Engineer: The target is a DUF3846 domain-containing protein from an unclassified Streptomyces: MMPEAIAPWTPRESDTVELVPTGTAWDAVRSTDRFGRAVIDRLGSRCGAVIVDGSGAVLYWLVKPGSADKWMLPQYAVSIIGANAYVAVPSVRFVSGPGLHWGIAPTPLRCLTDTELLFAAIEAETERAYGPRS

The starting binder is a nanobody: EVQLVESGGGLVQPGRSLTLSCAASGFTGRMDLVGWYRQAPGKQRELVAAILGTNIVSADSVKGRFTISRDNAKNSIYLQMNSLRPEDTALYYCAASDDGPVLEYWGQGTQVTVSS

Predicted complex (target, then binder):
């Protein structure tokens, strides 16, 4: 292992969820499941890992810490989960279900979604779904 | 206004038991995720136990000794601590989500000191 490289965060392989602090390895962006799936479709193969909370009908992308802090998007589209929160993260084995699971599981090479691409996809879907901002 | 208020901390001897309580108010969602964290001086905050839906998570260091529970009618979260050890000395925080799997709200903490 090279000392100057920071290893990407990976979820545990245990049978339990893991509570991960935001602000260190990643921050999270939350949307409703329906809106978020449309955004995922726009991103295609460039979409990073996605956590799905089937019970609450929401999903989360993981982004570089601090990178979404300056977003100017309507609150009804997405919420930013920045530093000082904890996110329940499913085991890498949980890839479906009514509960918490990975909609797109992370790999060492593909975990975070590029924040600028995510912003653009959310902005485009906001305009399609809700019309131009007043 | 969302509030979490812990109580029940104190000074106890090793091997004794203590129950922490957390009263929640002002939440508009389901509080799907609730939990207890602790922080000893000079150490990072660490998970003690949490409830997400029907899933219960506990730190290995407290398994078999600490039990988290909740009473939704009272909007209260509890931590039963048995067989206390000096290593359990810490400031204990209650934490909760308003909705979903994100802990965004924290109490001020209650001190537990285990010492002979």
């Amino acid at each position: 292992m090279m000392p100057e490289a920071i290893a990407p965060w990976t979820p545990r392989e245990s049978d339990t969820v893991e509570l991960v602090p935001t602000g260190t390895a990643w921050d999270a962006v939350r949307s409703t499941d329906r809106f978020g799936r449309a955004v995922i479709d726009r991103l295609g193969s460039r979409c990073g890992a996605v956590i799905v909370d089937g019970s609450g009908a929401v999903l989360y992308w993981l982004v570089k810490p601090g990178s979404a802090d300056k977003w100017m998007l309507p609150q009804y589209a997405v919420s930013i989960i920045g530093a000082n929160a904890y996110v329940a993260v499913p085991s890498v084995r949980f890839v479906s279900g009514p509960g918490l699971h990975w909609g797109i599981a992370p790999t060492p090479l593909r975990c975070l979604t590029d924040t600028e691409l995510l912003f653009a996809a959310i902005e485009a879907e906001t305009e399609r779904a809700y019309g131009p901002r007043s | 206004e969302v509030q979490l208020v812990e109580s029940g901390g104190g000074l106890v001897q090793p091997g004794r038991s203590l129950t922490l309580s957390c009263a929640a108010s002002g939440f508009t969602g389901r509080m799907d995720l609730v939990g207890w964290y602790r922080q000893a001086p000079g150490k990072q905050r660490e998970l003690v136990a949490a409830i997400l839906g029907t899933n219960i998570v506990s730190a290995d260091s407290v398994k078999g000794r600490f039990t988290i529970s909740r009473d939704n009618a009272k909007n209260s979260i509890y931590l039963q601590m048995n067989s206390l050890r000096p290593e359990d000395t810490a400031l204990y925080y209650c934490a909760a989500s308003d909705d979903g799997p994100v802990l965004e709200y924290w109490g001020q903490g209650t001190q537990v000191t285990v010492s002979s």

Where do they meet?

Analyst: Every structure and outcome here is computed, not measured. Numbering is sequential along each chain. The binder's CDR3 loop forms backbone hydrogen bonds with target Tyr86 and Ala88, and its Glu104 makes a salt bridge with target Arg30. Binder Tyr37 and Trp106 also rest against target Tyr86, while binder Leu33, Leu47 and Leu52 cover target Leu19 and Val17.

Engineer: The first round is Leu103Trp. Binder Leu103 packs against target Tyr86 and pairs with its backbone. What happens?

Analyst: The predicted effect is negative. No reliable pose emerges; the indole may be too bulky.

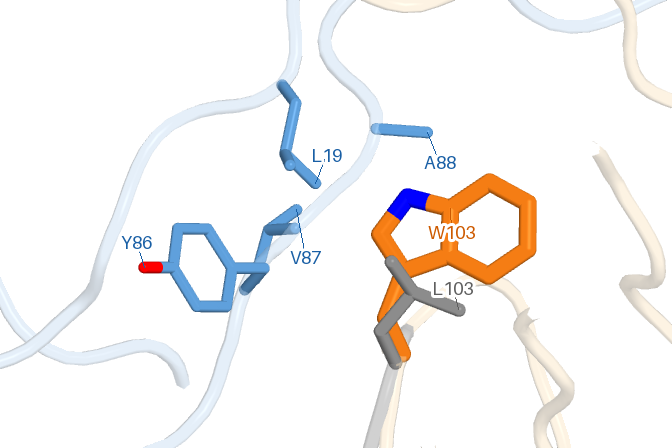
Leu103Trp, with the old side chain gray, the new one orange, and target Leu19, Tyr86, Val87 and Ala88 blue. Only one of the repeated predictions is pictured each time, with dashes for its possible hydrogen bonds; the text goes by what most predictions agree on, which may be fewer bonds.

Engineer: And Leu103Phe, at that same contact?

Analyst: It is predicted to be deleterious. The binder's placement is uncertain, suggesting that even a smaller ring fits less well than leucine.

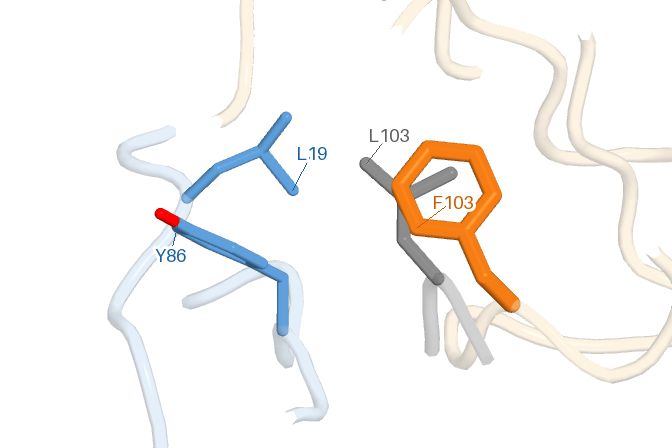
Leu103Phe with target Leu19 and Tyr86.

Engineer: Binder Pro101 touches target Asp53, Tyr60 and Leu100, and shares a backbone hydrogen bond with target Ala88. What about Pro101Phe?

Analyst: That has a negative predicted effect. The complex cannot be modelled confidently, perhaps because the ring crowds those neighbours.

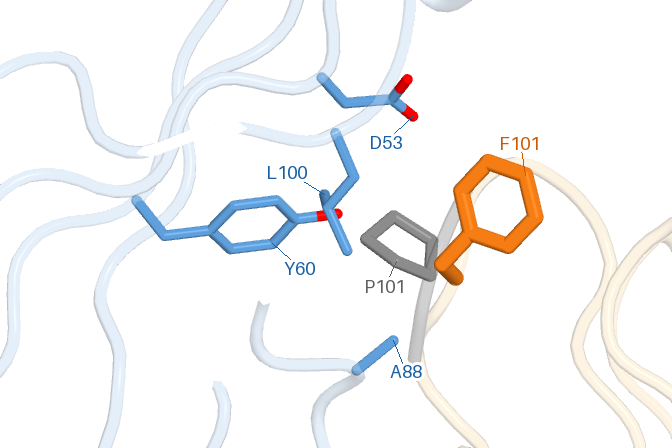
Pro101Phe with target Asp53, Tyr60, Ala88 and Leu100.

Engineer: How does Pro101Ala fare among the same neighbours?

Analyst: It is predicted to be neutral, so proline stays. Alanine loses proline's packing but keeps the bond to target Ala88, and its backbone gains one to target Tyr60, which may compensate.

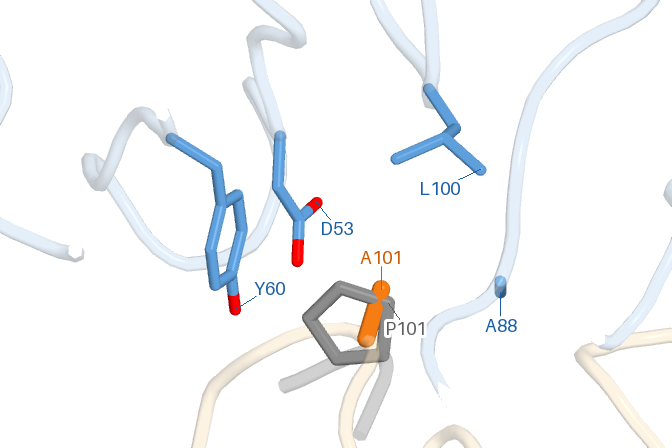
Pro101Ala with target Asp53, Tyr60, Ala88 and Leu100.

Engineer: The binder's own Arg30, in CDR1, has no lasting target contact. What does Arg30Ser do?

Analyst: The predicted effect is neutral, and the start remains the running best. Serine makes no steady contact either, which probably explains the indifference.

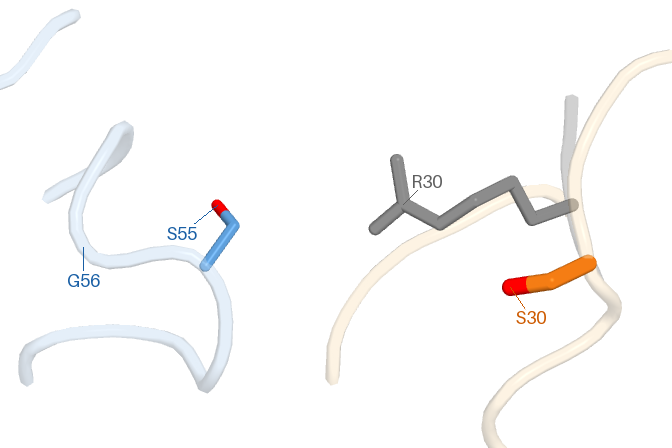
Binder Arg30Ser with target Ser55 and Gly56.

Engineer: Binder Gly100 only grazes target Asp53. What about Gly100His?

Analyst: Histidine is predicted to be deleterious. No dependable pose results, possibly because there is little room for a side chain.

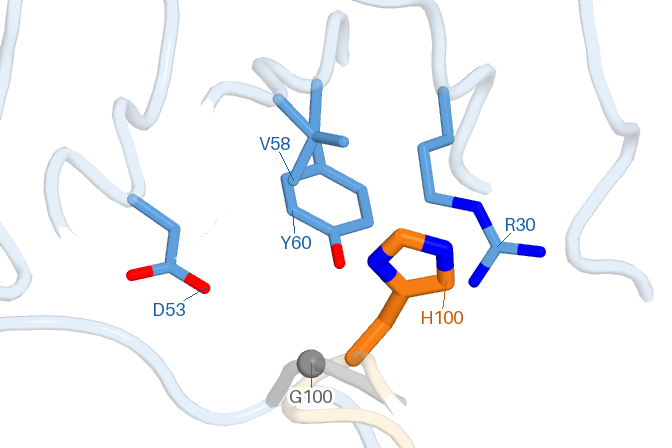
Gly100His with target Arg30, Asp53, Val58 and Tyr60.

Engineer: And Gly100Pro, at the same glancing contact?

Analyst: The predicted effect is strongly negative. The binding arrangement is unresolved; the loop may need backbone angles that glycine allows and proline forbids.

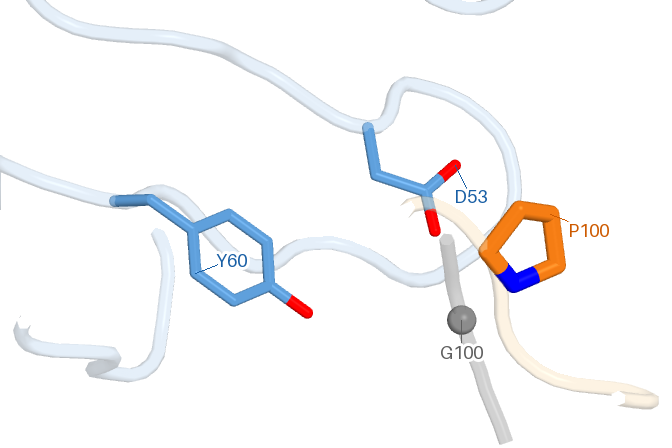
Gly100Pro with target Asp53 and Tyr60.

Engineer: Pro101Gly removes the ring lying against target Asp53, Tyr60 and Leu100. What follows?

Analyst: The mutation is predicted to be deleterious, with no convincing pose. Since alanine is tolerated, glycine may leave the loop too flexible.

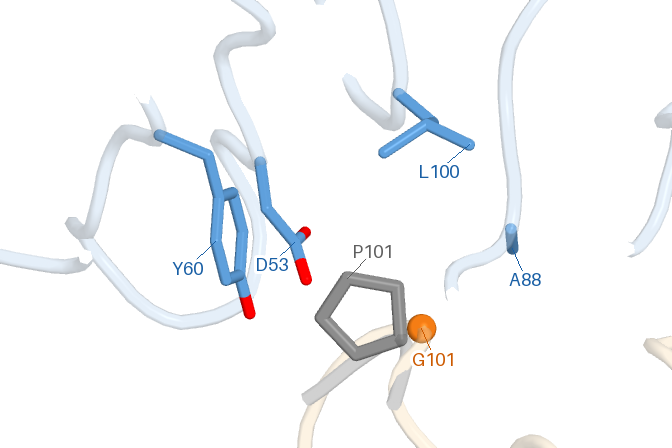
Pro101Gly with target Asp53, Tyr60, Ala88 and Leu100.

Engineer: In CDR2, binder Gly53 has no consistent target partner. How does Gly53Tyr compare?

Analyst: Its predicted effect is positive, making this the running best. The tyrosine hydrogen-bonds to target Asp53 and leans on target Ser55. Reaching this polar patch apparently outweighs the accompanying loss of binder Glu104's salt bridge.

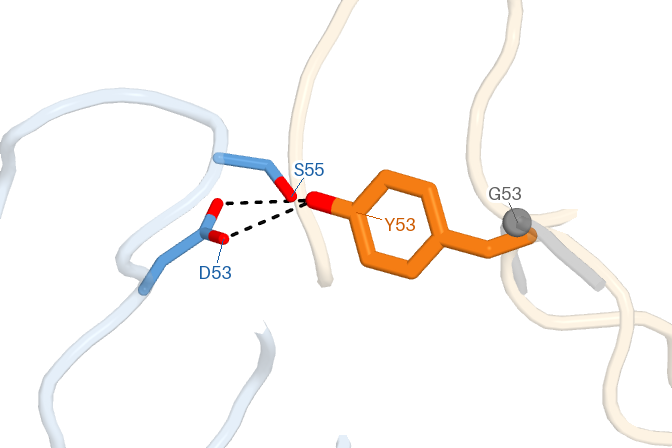
Binder Gly53Tyr with target Asp53 and Ser55.

Engineer: On that background, Gly100Asp replaces the glycine brushing target Asp53. What is the result?

Analyst: It is predicted to be strongly deleterious, and the pose is uncertain. Repulsion from target Asp53 could contribute, but histidine and proline also fare poorly, so losing glycine's small size or freedom is the likelier shared cause.

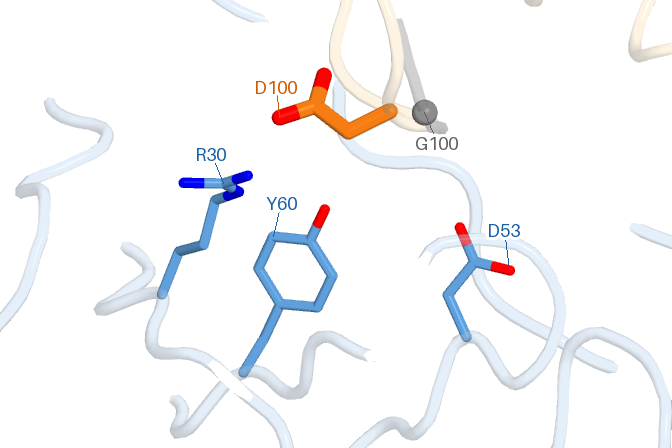
Gly100Asp with target Arg30, Asp53 and Tyr60.

Engineer: Binder Val57, in CDR2, sits against target Val17. What about Val57Ile?

Analyst: Isoleucine is predicted to be beneficial and joins Tyr53 in the running best. It touches the same target valine, where its extra carbon may improve the hydrophobic fit. Elsewhere, binder Pro101 gains packing against target Asp53 and loses it against target Ala88.

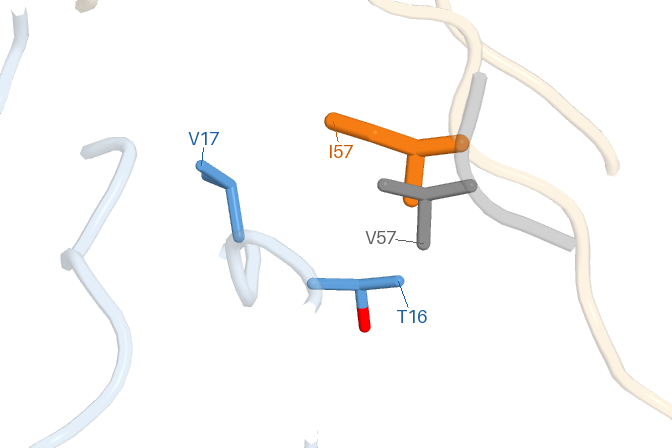
Val57Ile with target Thr16 and Val17.

Engineer: This round is Pro101Tyr, where proline touches target Asp53, Tyr60 and Leu100 and still bonds to the backbone of target Ala88. How does it fare?

Analyst: The predicted effect is strongly negative. Tyrosine contacts target Asp53, Gly54, Ala88 and Leu100, and its backbone hydrogen-bonds to target Tyr60 and Ala88. Binder Glu104 regains its salt bridge, while binder Tyr53 loses its contact with target Ser55. These contacts alone do not explain the large drop; as with phenylalanine, bulk may strain the fit.

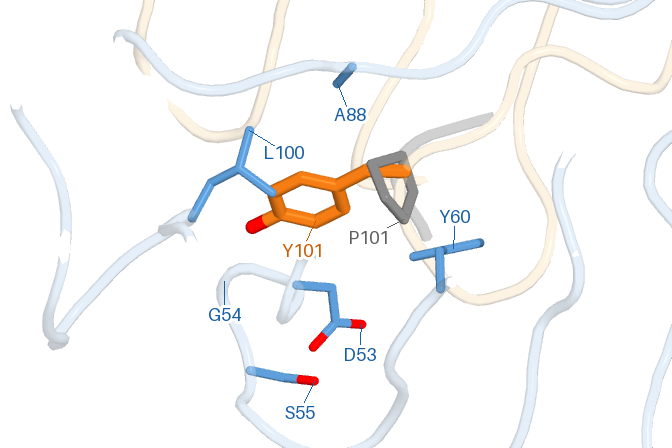
Pro101Tyr with target Asp53, Gly54, Ser55, Tyr60, Ala88 and Leu100.

Engineer: Binder Asp99, in CDR3, makes no persistent target contact. What does Asp99Gly do?

Analyst: It has a positive predicted effect and is carried forward. Glycine just brushes target Arg30, and binder Glu104 recovers its salt bridge to that arginine. Added flexibility or the removal of a negative charge may help the loop settle.

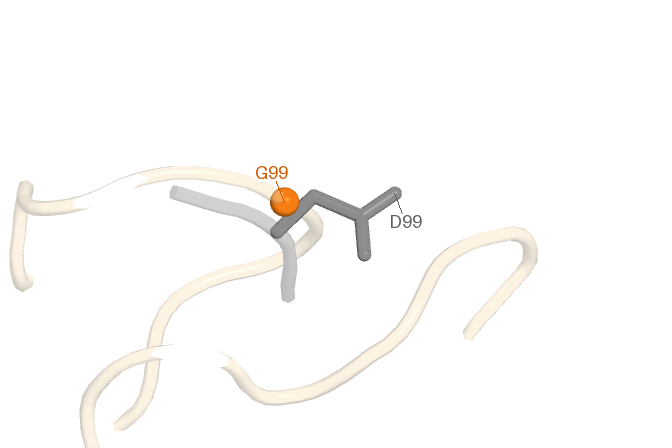
Asp99Gly, with no target residue close enough to be drawn.

Engineer: What about Leu103Tyr, where leucine lies against target Tyr86 and pairs with its backbone?

Analyst: Tyrosine is predicted to be strongly deleterious. As with tryptophan and phenylalanine, the binder has no reliable placement, which suggests that aromatic rings are the wrong shape here.

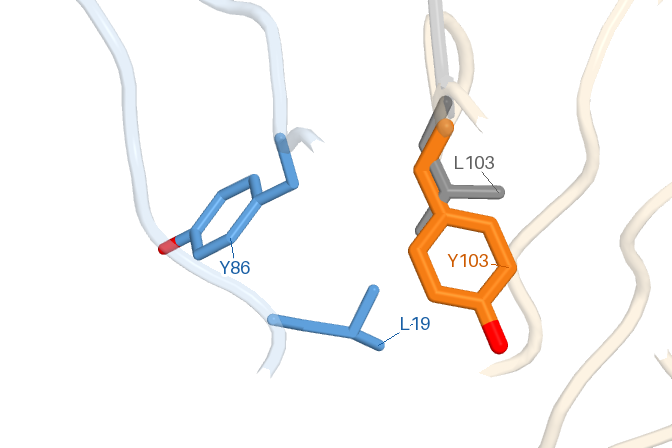
Leu103Tyr with target Leu19 and Tyr86.

Engineer: Binder Val102 nestles against target Tyr60 and Val87. How does Val102Leu compare?

Analyst: Here the predicted effect is strongly negative. Leucine touches target Ile81 and Ala85 instead, and binder Glu104 loses its salt bridge. The longer side chain probably cannot sit where valine does, and so disturbs the loop.

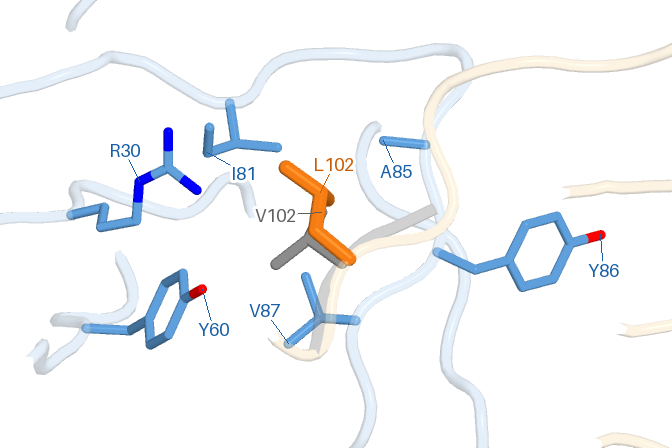
Val102Leu with target Arg30, Tyr60, Ile81, Ala85, Tyr86 and Val87.

Engineer: In CDR1, binder Leu33 rests on target Leu19. What about Leu33Phe?

Analyst: This mutation is predicted to be strongly deleterious. Phenylalanine keeps that contact, and both it and binder Leu52 now reach target Ala88, but binder Tyr53 no longer leans on target Ser55. The ring may nudge CDR2 out of its preferred position.

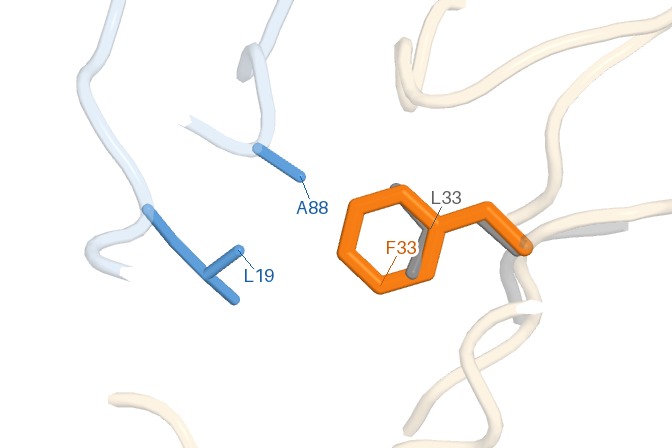
Leu33Phe with target Leu19 and Ala88.

Engineer: Which design is best overall?

Analyst: The one carrying Gly53Tyr, Val57Ile and Asp99Gly. It is predicted to be far better than the start, and its interface is modelled with confidence.

Its sequence is: EVQLVESGGGLVQPGRSLTLSCAASGFTGRMDLVGWYRQAPGKQRELVAAILYTNIISADSVKGRFTISRDNAKNSIYLQMNSLRPEDTALYYCAASDGGPVLEYWGQGTQVTVSS

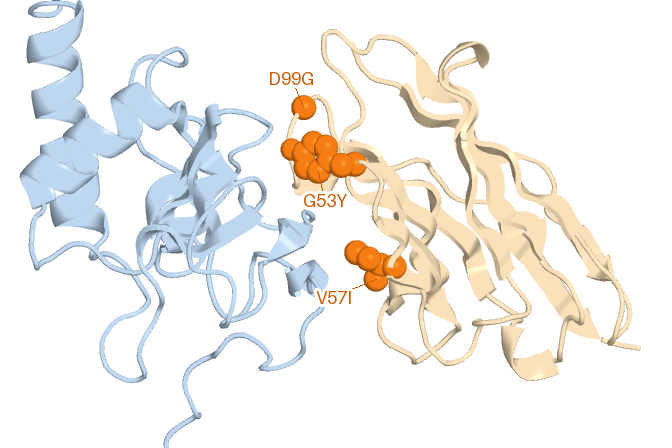
The final complex, with the target pale blue, the binder pale orange, and side chains that differ from the start as orange spheres.

Engineer: So what does this target want from a binder?

Analyst: The predictions favor a CDR3 whose backbone pairs with target Ala88 and Tyr86 through binder positions 101 and 103. In that loop they prefer glycine at 99 and 100, compact proline or alanine at 101, valine at 102 and leucine at 103, with Glu104 reaching target Arg30.

Around it, the favored design has aliphatic side chains on the hydrophobic patch: binder Leu33 and Leu47 on target Leu19, and binder Leu52 and Ile57 on target Val17. Binder Tyr53 offers a hydrogen bond to target Asp53. Framework Tyr37 and Trp106 contact target Tyr86, and the tryptophan also bonds to the backbone of target Asn84, though no round tests either position.

In the binder, the predictions argue against aromatic rings at 33, 101 and 103, leucine at 102, glycine at 101, and replacing Gly100. They favor keeping those close fits and placing added bulk in CDR2, at 53 and 57.